A methionine on a helix of the target, a DinB family protein from Flavobacteriaceae, meets several side chains of the starting 67-residue minibinder, with glutamates and a lysine nearby. All structures and outcomes here come from computation, with no experiment behind them.

Target sequence: MKYVLIIALTLFSLTAVNSQNIISEEEGFTPQVGVLVSMLNDLSNRLERTVKDLDVDAIDYLLDEDANTIGTLIMHLAATEKIYQVYTFEKREFNAEEEKEWGTAMSMGRDAQKKFKGKEVREYLEAFKAVRAKTLQYLKDKDDAWLAQNTMDNNMNHHWAWFHVMEHQSSHLGQILLIKKRIPEK

Starting binder: MEEFVELFAEKFETDDPELIQAYRDFLRENLPAAEKELKAAGYTEEEIFEILYYRFIAKYMMANGDI

A model of the two together, with the target as the first chain:
Amino acid sequence: MKYVLIIALTLFSLTAVNSQNIISEEEGFTPQVGVLVSMLNDLSNRLERTVKDLDVDAIDYLLDEDANTIGTLIMHLAATEKIYQVYTFEKREFNAEEEKEWGTAMSMGRDAQKKFKGKEVREYLEAFKAVRAKTLQYLKDKDDAWLAQNTMDNNMNHHWAWFHVMEHQSSHLGQILLIKKRIPEK
Amino acid sequence: MEEFVELFAEKFETDDPELIQAYRDFLRENLPAAEKELKAAGYTEEEIFEILYYRFIAKYMMANGDI
Repeated sequence: MKYVLIIALTLFSLTAVNSQNIISEEEGFTPQVGVLVSMLNDLSNRLERTVKDLDVDAIDYLLDEDANTIGTLIMHLAATEKIYQVYTFEKREFNAEEEKEWGTAMSMGRDAQKKFKGKEVREYLEAFKAVRAKTLQYLKDKDDAWLAQNTMDNNMNHHWAWFHVMEHQSSHLGQILLIKKRIPEK
Repeated sequence: MEEFVELFAEKFETDDPELIQAYRDFLRENLPAAEKELKAAGYTEEEIFEILYYRFIAKYMMANGDI
């Protein structure tokens, strides 16, 4: 009985330890692309865990009349990543249809408040995840040499662009967390 | 063109004359060709305005690190 309890506590501790924060060289990619993919996956999971249980009132919550909602911020993350997909993988700017589809989310503000309202968080997460899934699909055809190459305007390399997508997401995740702290308890 | 400059200054809450002039110069260089292209593609004047507003705002926001 005494040893059974000790063994059970040991196994429970091992389970807790296996819940680790690890960035690795994802299999099926070259080393640096694999690390980028691992970081992108971690960030996707962080966003989902942060917002998945919020109801419509929480997602639509305004700190003040000019603030971005959590829904706007999720769509803004998707739009920003979409811009960098087209810029780095397709070597072009948005076409007219992409501007119409993503422009409000990219720009944010009062128009985004109106457009991104009354929707379940799942709708915003599905949009974000669909964009992220396309990023991962693009990256399957890239290698570490591609990361070192400059973008079409020669003002950054692909590695910096995708670092920026990640740090930009983390900045807005901080804003989402601040908004969550201000949502009144029911 | 002046409507785009006014909306830029309003959105970014700026009265900096150098920044405003830089955006105006950027539009002068890029706006005529973009309008011509979209008009030839059959977009209405209202659609063209909306599309180009977001296009040029996005270019600024990327350069400024906002996106």

That methionine is target Met106, and binder helix 3 supplies most of the contacts around it. Each mutant is built on the reference, the best design so far, which changes only where stated.

## Mutant 1: Tyr53Trp

Binder Tyr53, on helix 3, grazes target Ser107. Versus the reference, Tyr53Trp is predicted to bind worse. No reliable pose emerges, and so slight a contact does not explain the loss.

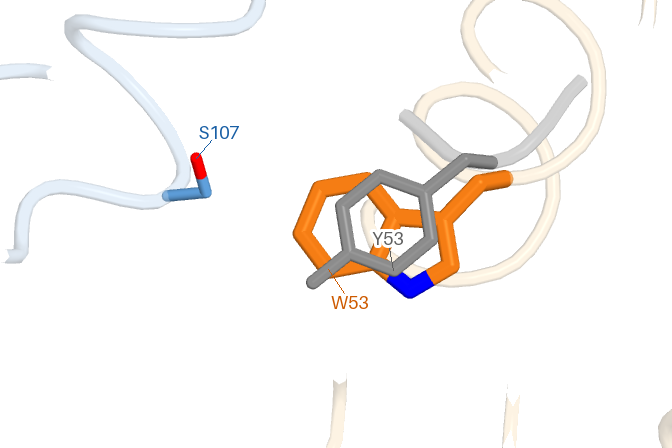
Tyr53Trp beside target Ser107, with the old side chain gray, the new one orange and target residues blue. Each close-up shows one of several predicted models, with close polar atoms joined by dashes; the text counts only contacts that most of the models share.

## Mutant 2: Glu47Tyr

Binder Glu47, on helix 3, forms a salt bridge with target Lys100. The modelled interface after Glu47Tyr is plausibly less stable. Its geometry is uncertain, but losing the charge pair is a likely cause.

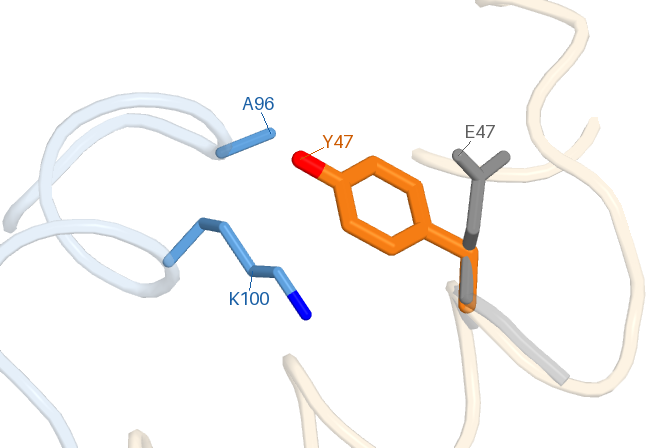
Glu47Tyr with target Ala96 and Lys100.

## Mutant 3: Ile51Met

Binder Ile51, on helix 3, rests against target Ala96, Glu99 and Lys100. Ile51Met brings a predicted loss in affinity. Methionine keeps the first two contacts but misses Lys100, and binder Met61 leaves target Met106. The lost packing may outweigh new bonds from binder Arg55 to target Glu93 and the Phe94 backbone.

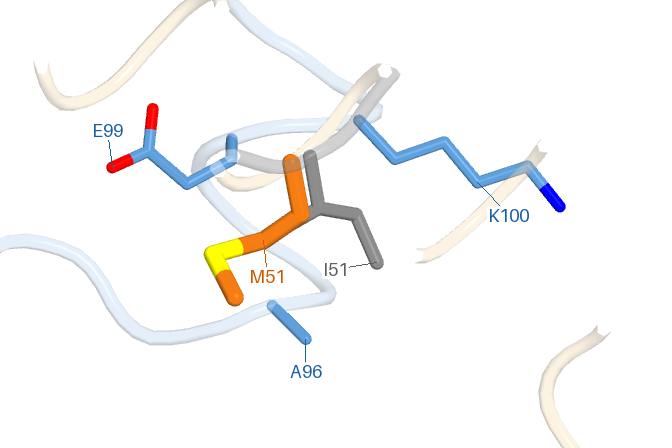
Ile51Met with target Ala96, Glu99 and Lys100.

## Mutant 4: Arg55His + Ile67Lys

Binder Arg55, on helix 3, lies against target Glu99. The binder's terminal Ile67 touches target Thr80 and Met106, while its backbone hydrogen-bonds to Tyr84 and His164. The pair is expected to bind far worse. The binder cannot be placed with confidence; histidine may lack reach, or lysine may put charge on a largely nonpolar patch.

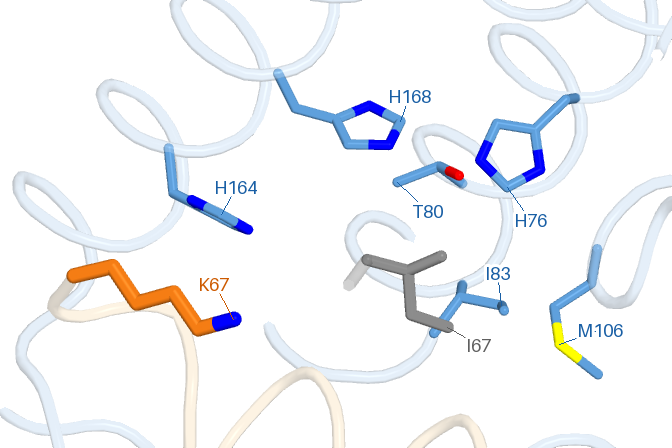
Ile67Lys, laid onto the earlier design's pose, with target Thr80, Met106 and His164.

## Mutant 5: Tyr54Lys + Met61Leu

On binder helix 3, Tyr54 covers target Gly103, Thr104, Met106 and Ser107 and hydrogen-bonds to Thr104. Binder Met61 also meets target Met106. The computed interface is plausibly far less stable. No dependable pose results. Losing the broad aromatic face seems costly, though leucine may contribute.

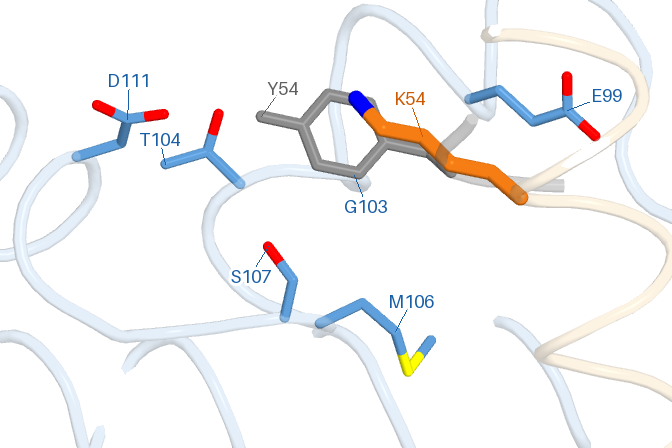
Tyr54Lys with target Gly103, Thr104, Met106 and Ser107.

## Mutant 6: Leu38Val + Ile51Lys

Binder Leu38, on helix 2, brushes target Ala96, which binder Ile51 contacts along with target Glu99 and Lys100. This mutant shows a large predicted loss in affinity. Its contacts are unresolved. Lysine could repel target Lys100, and valine could loosen the binder's own packing.

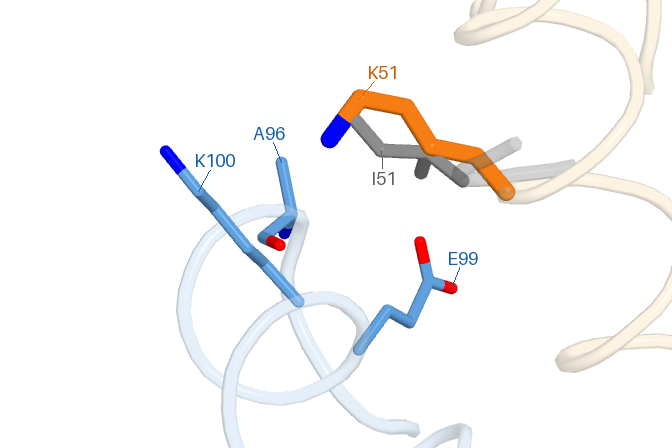
Ile51Lys with target Ala96, Glu99 and Lys100.

## Mutant 7: Ile51Met + Asp66Glu

Binder Ile51 sits on target Ala96, Glu99 and Lys100, while Asp66, in the binder's tail, hydrogen-bonds through its backbone to target His168. The pair is predicted to bind about as well as the reference, which stays.

Glu66 keeps the backbone bond. Met51 again misses target Lys100, and binder Arg55 gains the same bonds as with Ile51Met alone, but binder Met61 now stays on target Met106. Asp66Glu appears to offset the methionine's cost, though its own contact does not show how.

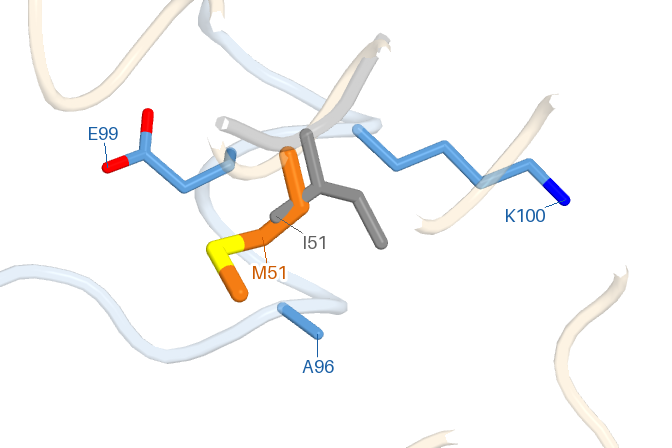
Ile51Met with target Ala96, Glu99 and Lys100.

## Mutant 8: Lys11Pro + Met62Val

Binder Lys11, on helix 1, hydrogen-bonds to target Ser107. Binder Met62, on helix 3, nestles against target Ile83, Tyr84 and Tyr87. After both substitutions, the modelled interface is plausibly much less stable. No clear pose emerges. Proline may disrupt helix 1, and valine may fall short of the hydrophobic patch.

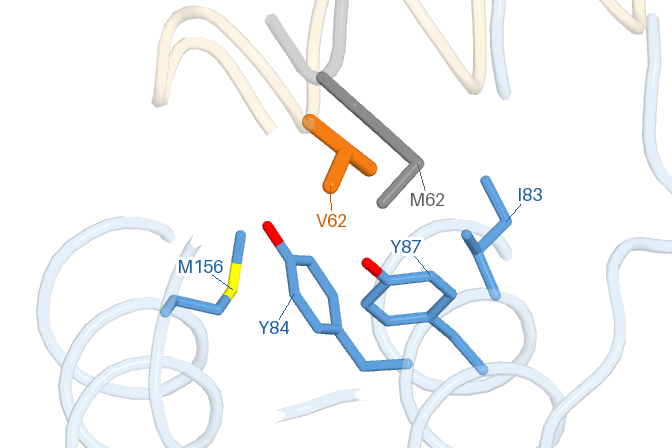
Met62Val with target Ile83, Tyr84, Tyr87 and Met156.

## Mutant 9: Leu38Val + Glu47Gln

Binder Leu38 skims target Ala96, and binder Glu47 pairs with target Lys100. The computed result is a loss in affinity. Placement is uncertain. Glutamine, like tyrosine earlier, removes a charge that probably matters, but valine's share is unknown.

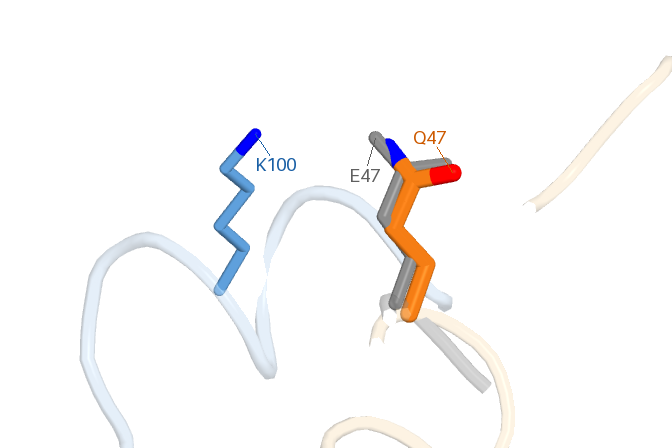
Glu47Gln with target Lys100.

## Mutant 10: Leu38Lys

Binder Leu38 makes only glancing contact with target Ala96. Versus the reference, Leu38Lys is predicted to bind far worse. There is no trustworthy pose, and the old contact explains little. Leucine may support the binder's core, where a charge would fit poorly.

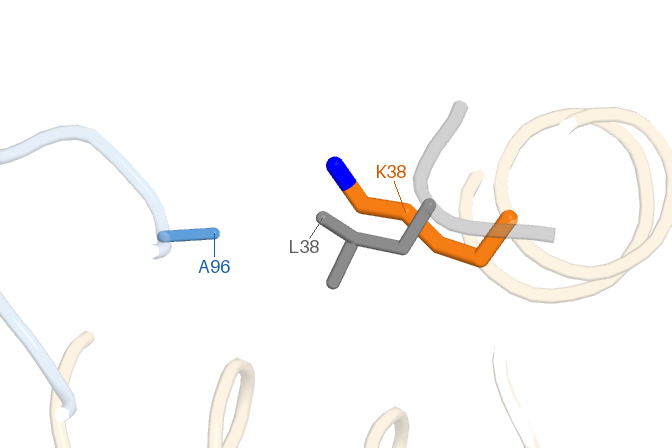
Leu38Lys with target Ala96.

## Mutant 11: Arg55Lys

Binder Arg55 leans on target Glu99 without forming a salt bridge. The modelled interface after Arg55Lys is plausibly more stable, and this mutant becomes the reference. Lys55 forms salt bridges with target Glu93 and Glu99 and hydrogen-bonds to the Phe94 backbone, although binder Tyr54 leaves target Met106. The smaller charged group seems to fit better between the glutamates.

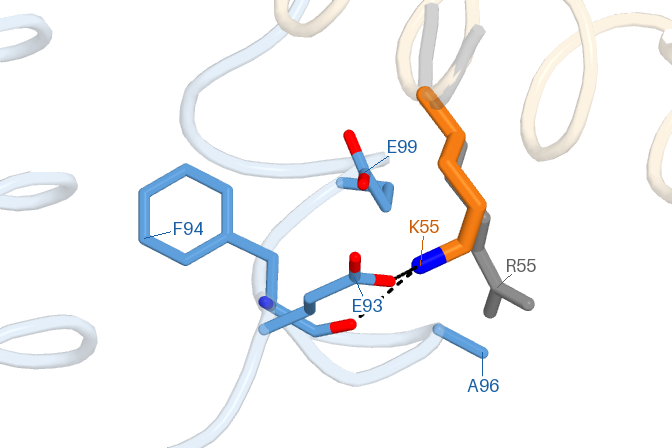
Arg55Lys with target Glu93, Phe94, Ala96 and Glu99.

## Mutant 12: Phe12Arg + Lys55Arg

Binder Phe12, on helix 1, has no lasting target contact, while binder Lys55 bonds to target Glu93, Phe94 and Glu99. The predicted loss in affinity is large. Of those partners Arg55 keeps only Glu99; Arg12 grazes target Ser107, and binder Asp66 loses its bond to target His168. Beyond the reversal at position 55, replacing phenylalanine may disturb the binder's fold.

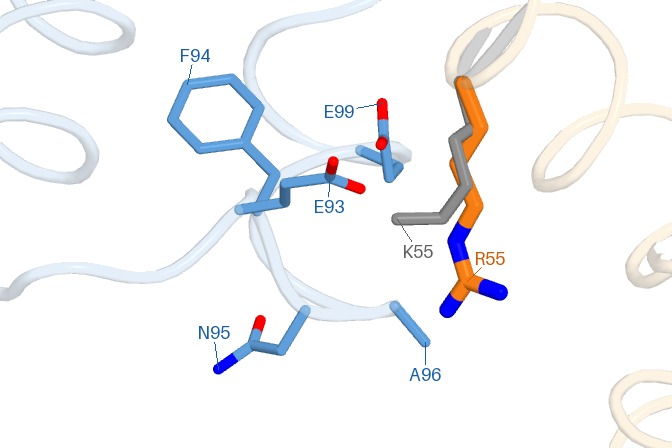
Lys55Arg with target Glu93, Phe94 and Glu99.

## Mutant 13: Ile51Val + Ala58Arg

Binder Ile51 contacts target Ala96, Glu99 and Lys100. Further along helix 3, Ala58 only just reaches target Ile83 and Met106. The pair is predicted to bind better, and both substitutions enter the reference.

Val51 keeps isoleucine's partners. Arg58 lies against target Ile83 and Met106 and forms salt bridges with Glu93 and Glu99. Binder Tyr54 regains target Met106, while binder Lys55 loses its bridge to target Glu93 and binder Ile57 leaves target Ser107. Arginine's nonpolar stem and charged tip probably suit this mixed surface, but neither substitution is tested alone.

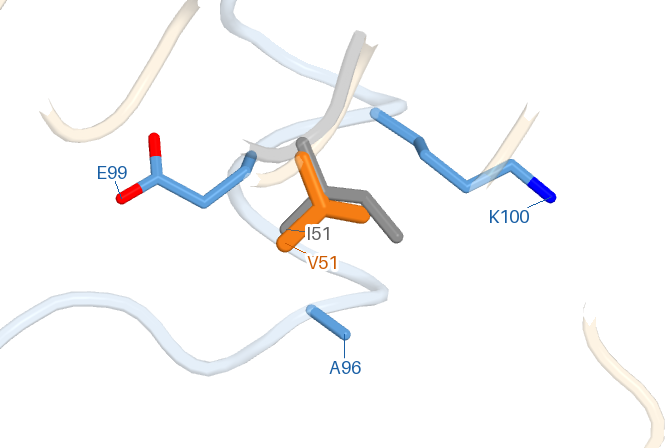
Ile51Val with target Ala96, Glu99 and Lys100.

## Mutant 14: Asp66Leu

Binder Asp66 reaches target His168 through its backbone. The computed interface after Asp66Leu is plausibly far less stable. The pose is unresolved, and a backbone bond does not explain a side-chain preference. Since glutamate is tolerated, the tail may need an acidic or polar residue here.

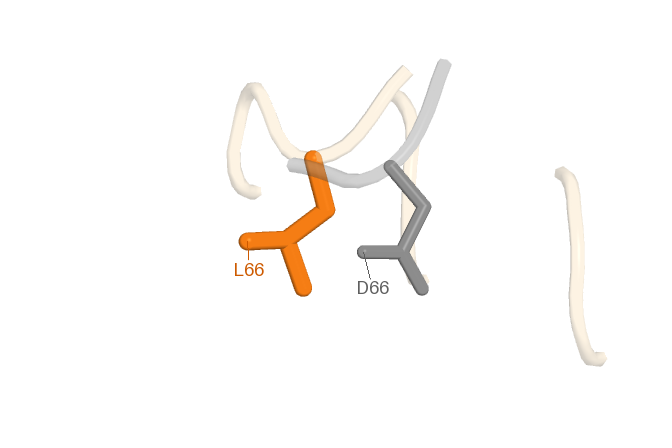
Asp66Leu, with no target residue close enough to draw.

## Mutant 15: Leu31Tyr + Tyr54Phe

Binder Leu31, on helix 2, has no persistent target contact. Binder Tyr54 covers target Glu99, Gly103, Thr104 and Met106 and hydrogen-bonds to Thr104. This mutant gives a predicted gain in affinity and becomes the reference. Phe54 keeps the packing without the hydrogen bond, suggesting that the hydroxyl is dispensable. Tyr31 makes no steady contact either, so the contacts leave the gain unexplained.

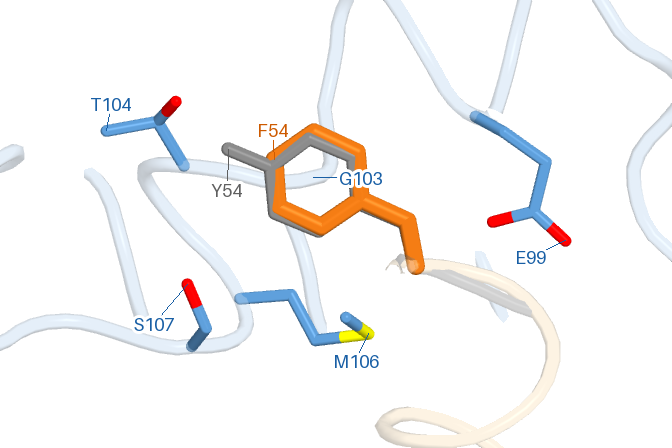
Tyr54Phe with target Glu99, Gly103, Thor104 and Met106.

## What the target wants

The best design is Leu31Tyr + Ile51Val + Tyr54Phe + Arg55Lys + Ala58Arg. It is predicted to bind far better than the start, with a confidently modelled interface.

Final binder: MEEFVELFAEKFETDDPELIQAYRDFLRENYPAAEKELKAAGYTEEEIFEVLYFKFIRKYMMANGDI

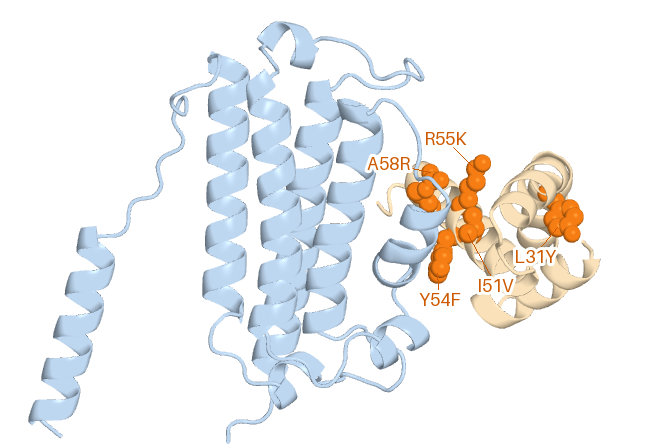
The final complex, with the target pale blue, the binder pale orange and side chains that differ from the start as orange spheres.

The predictions favor an interface carried by binder helix 3: an acid at 47 facing target Lys100, a branched nonpolar residue at 51 against target Ala96, and an aromatic ring at 54 over target Gly103 and Thr104. They also favor positive charge toward target Glu93 and Glu99. Binder Arg58 bridges both in the final model, and binder Lys59 also pairs with Glu93. Lysine is preferred to arginine at binder position 55, although it is not among the final contacts.

Binder Ile57, Met61 and Ile67 keep nonpolar cover on target Met106, as binder Met62 does on target Tyr84, and an acid is favored at binder position 66. The predictions disfavor Leu38Lys, Glu47Tyr, Tyr53Trp, Asp66Leu and Ile51Met on its own. Positive charge at binder positions 12, 51, 54 or 67, proline at 11 and valine at 62 also look risky, though that evidence comes only from paired substitutions.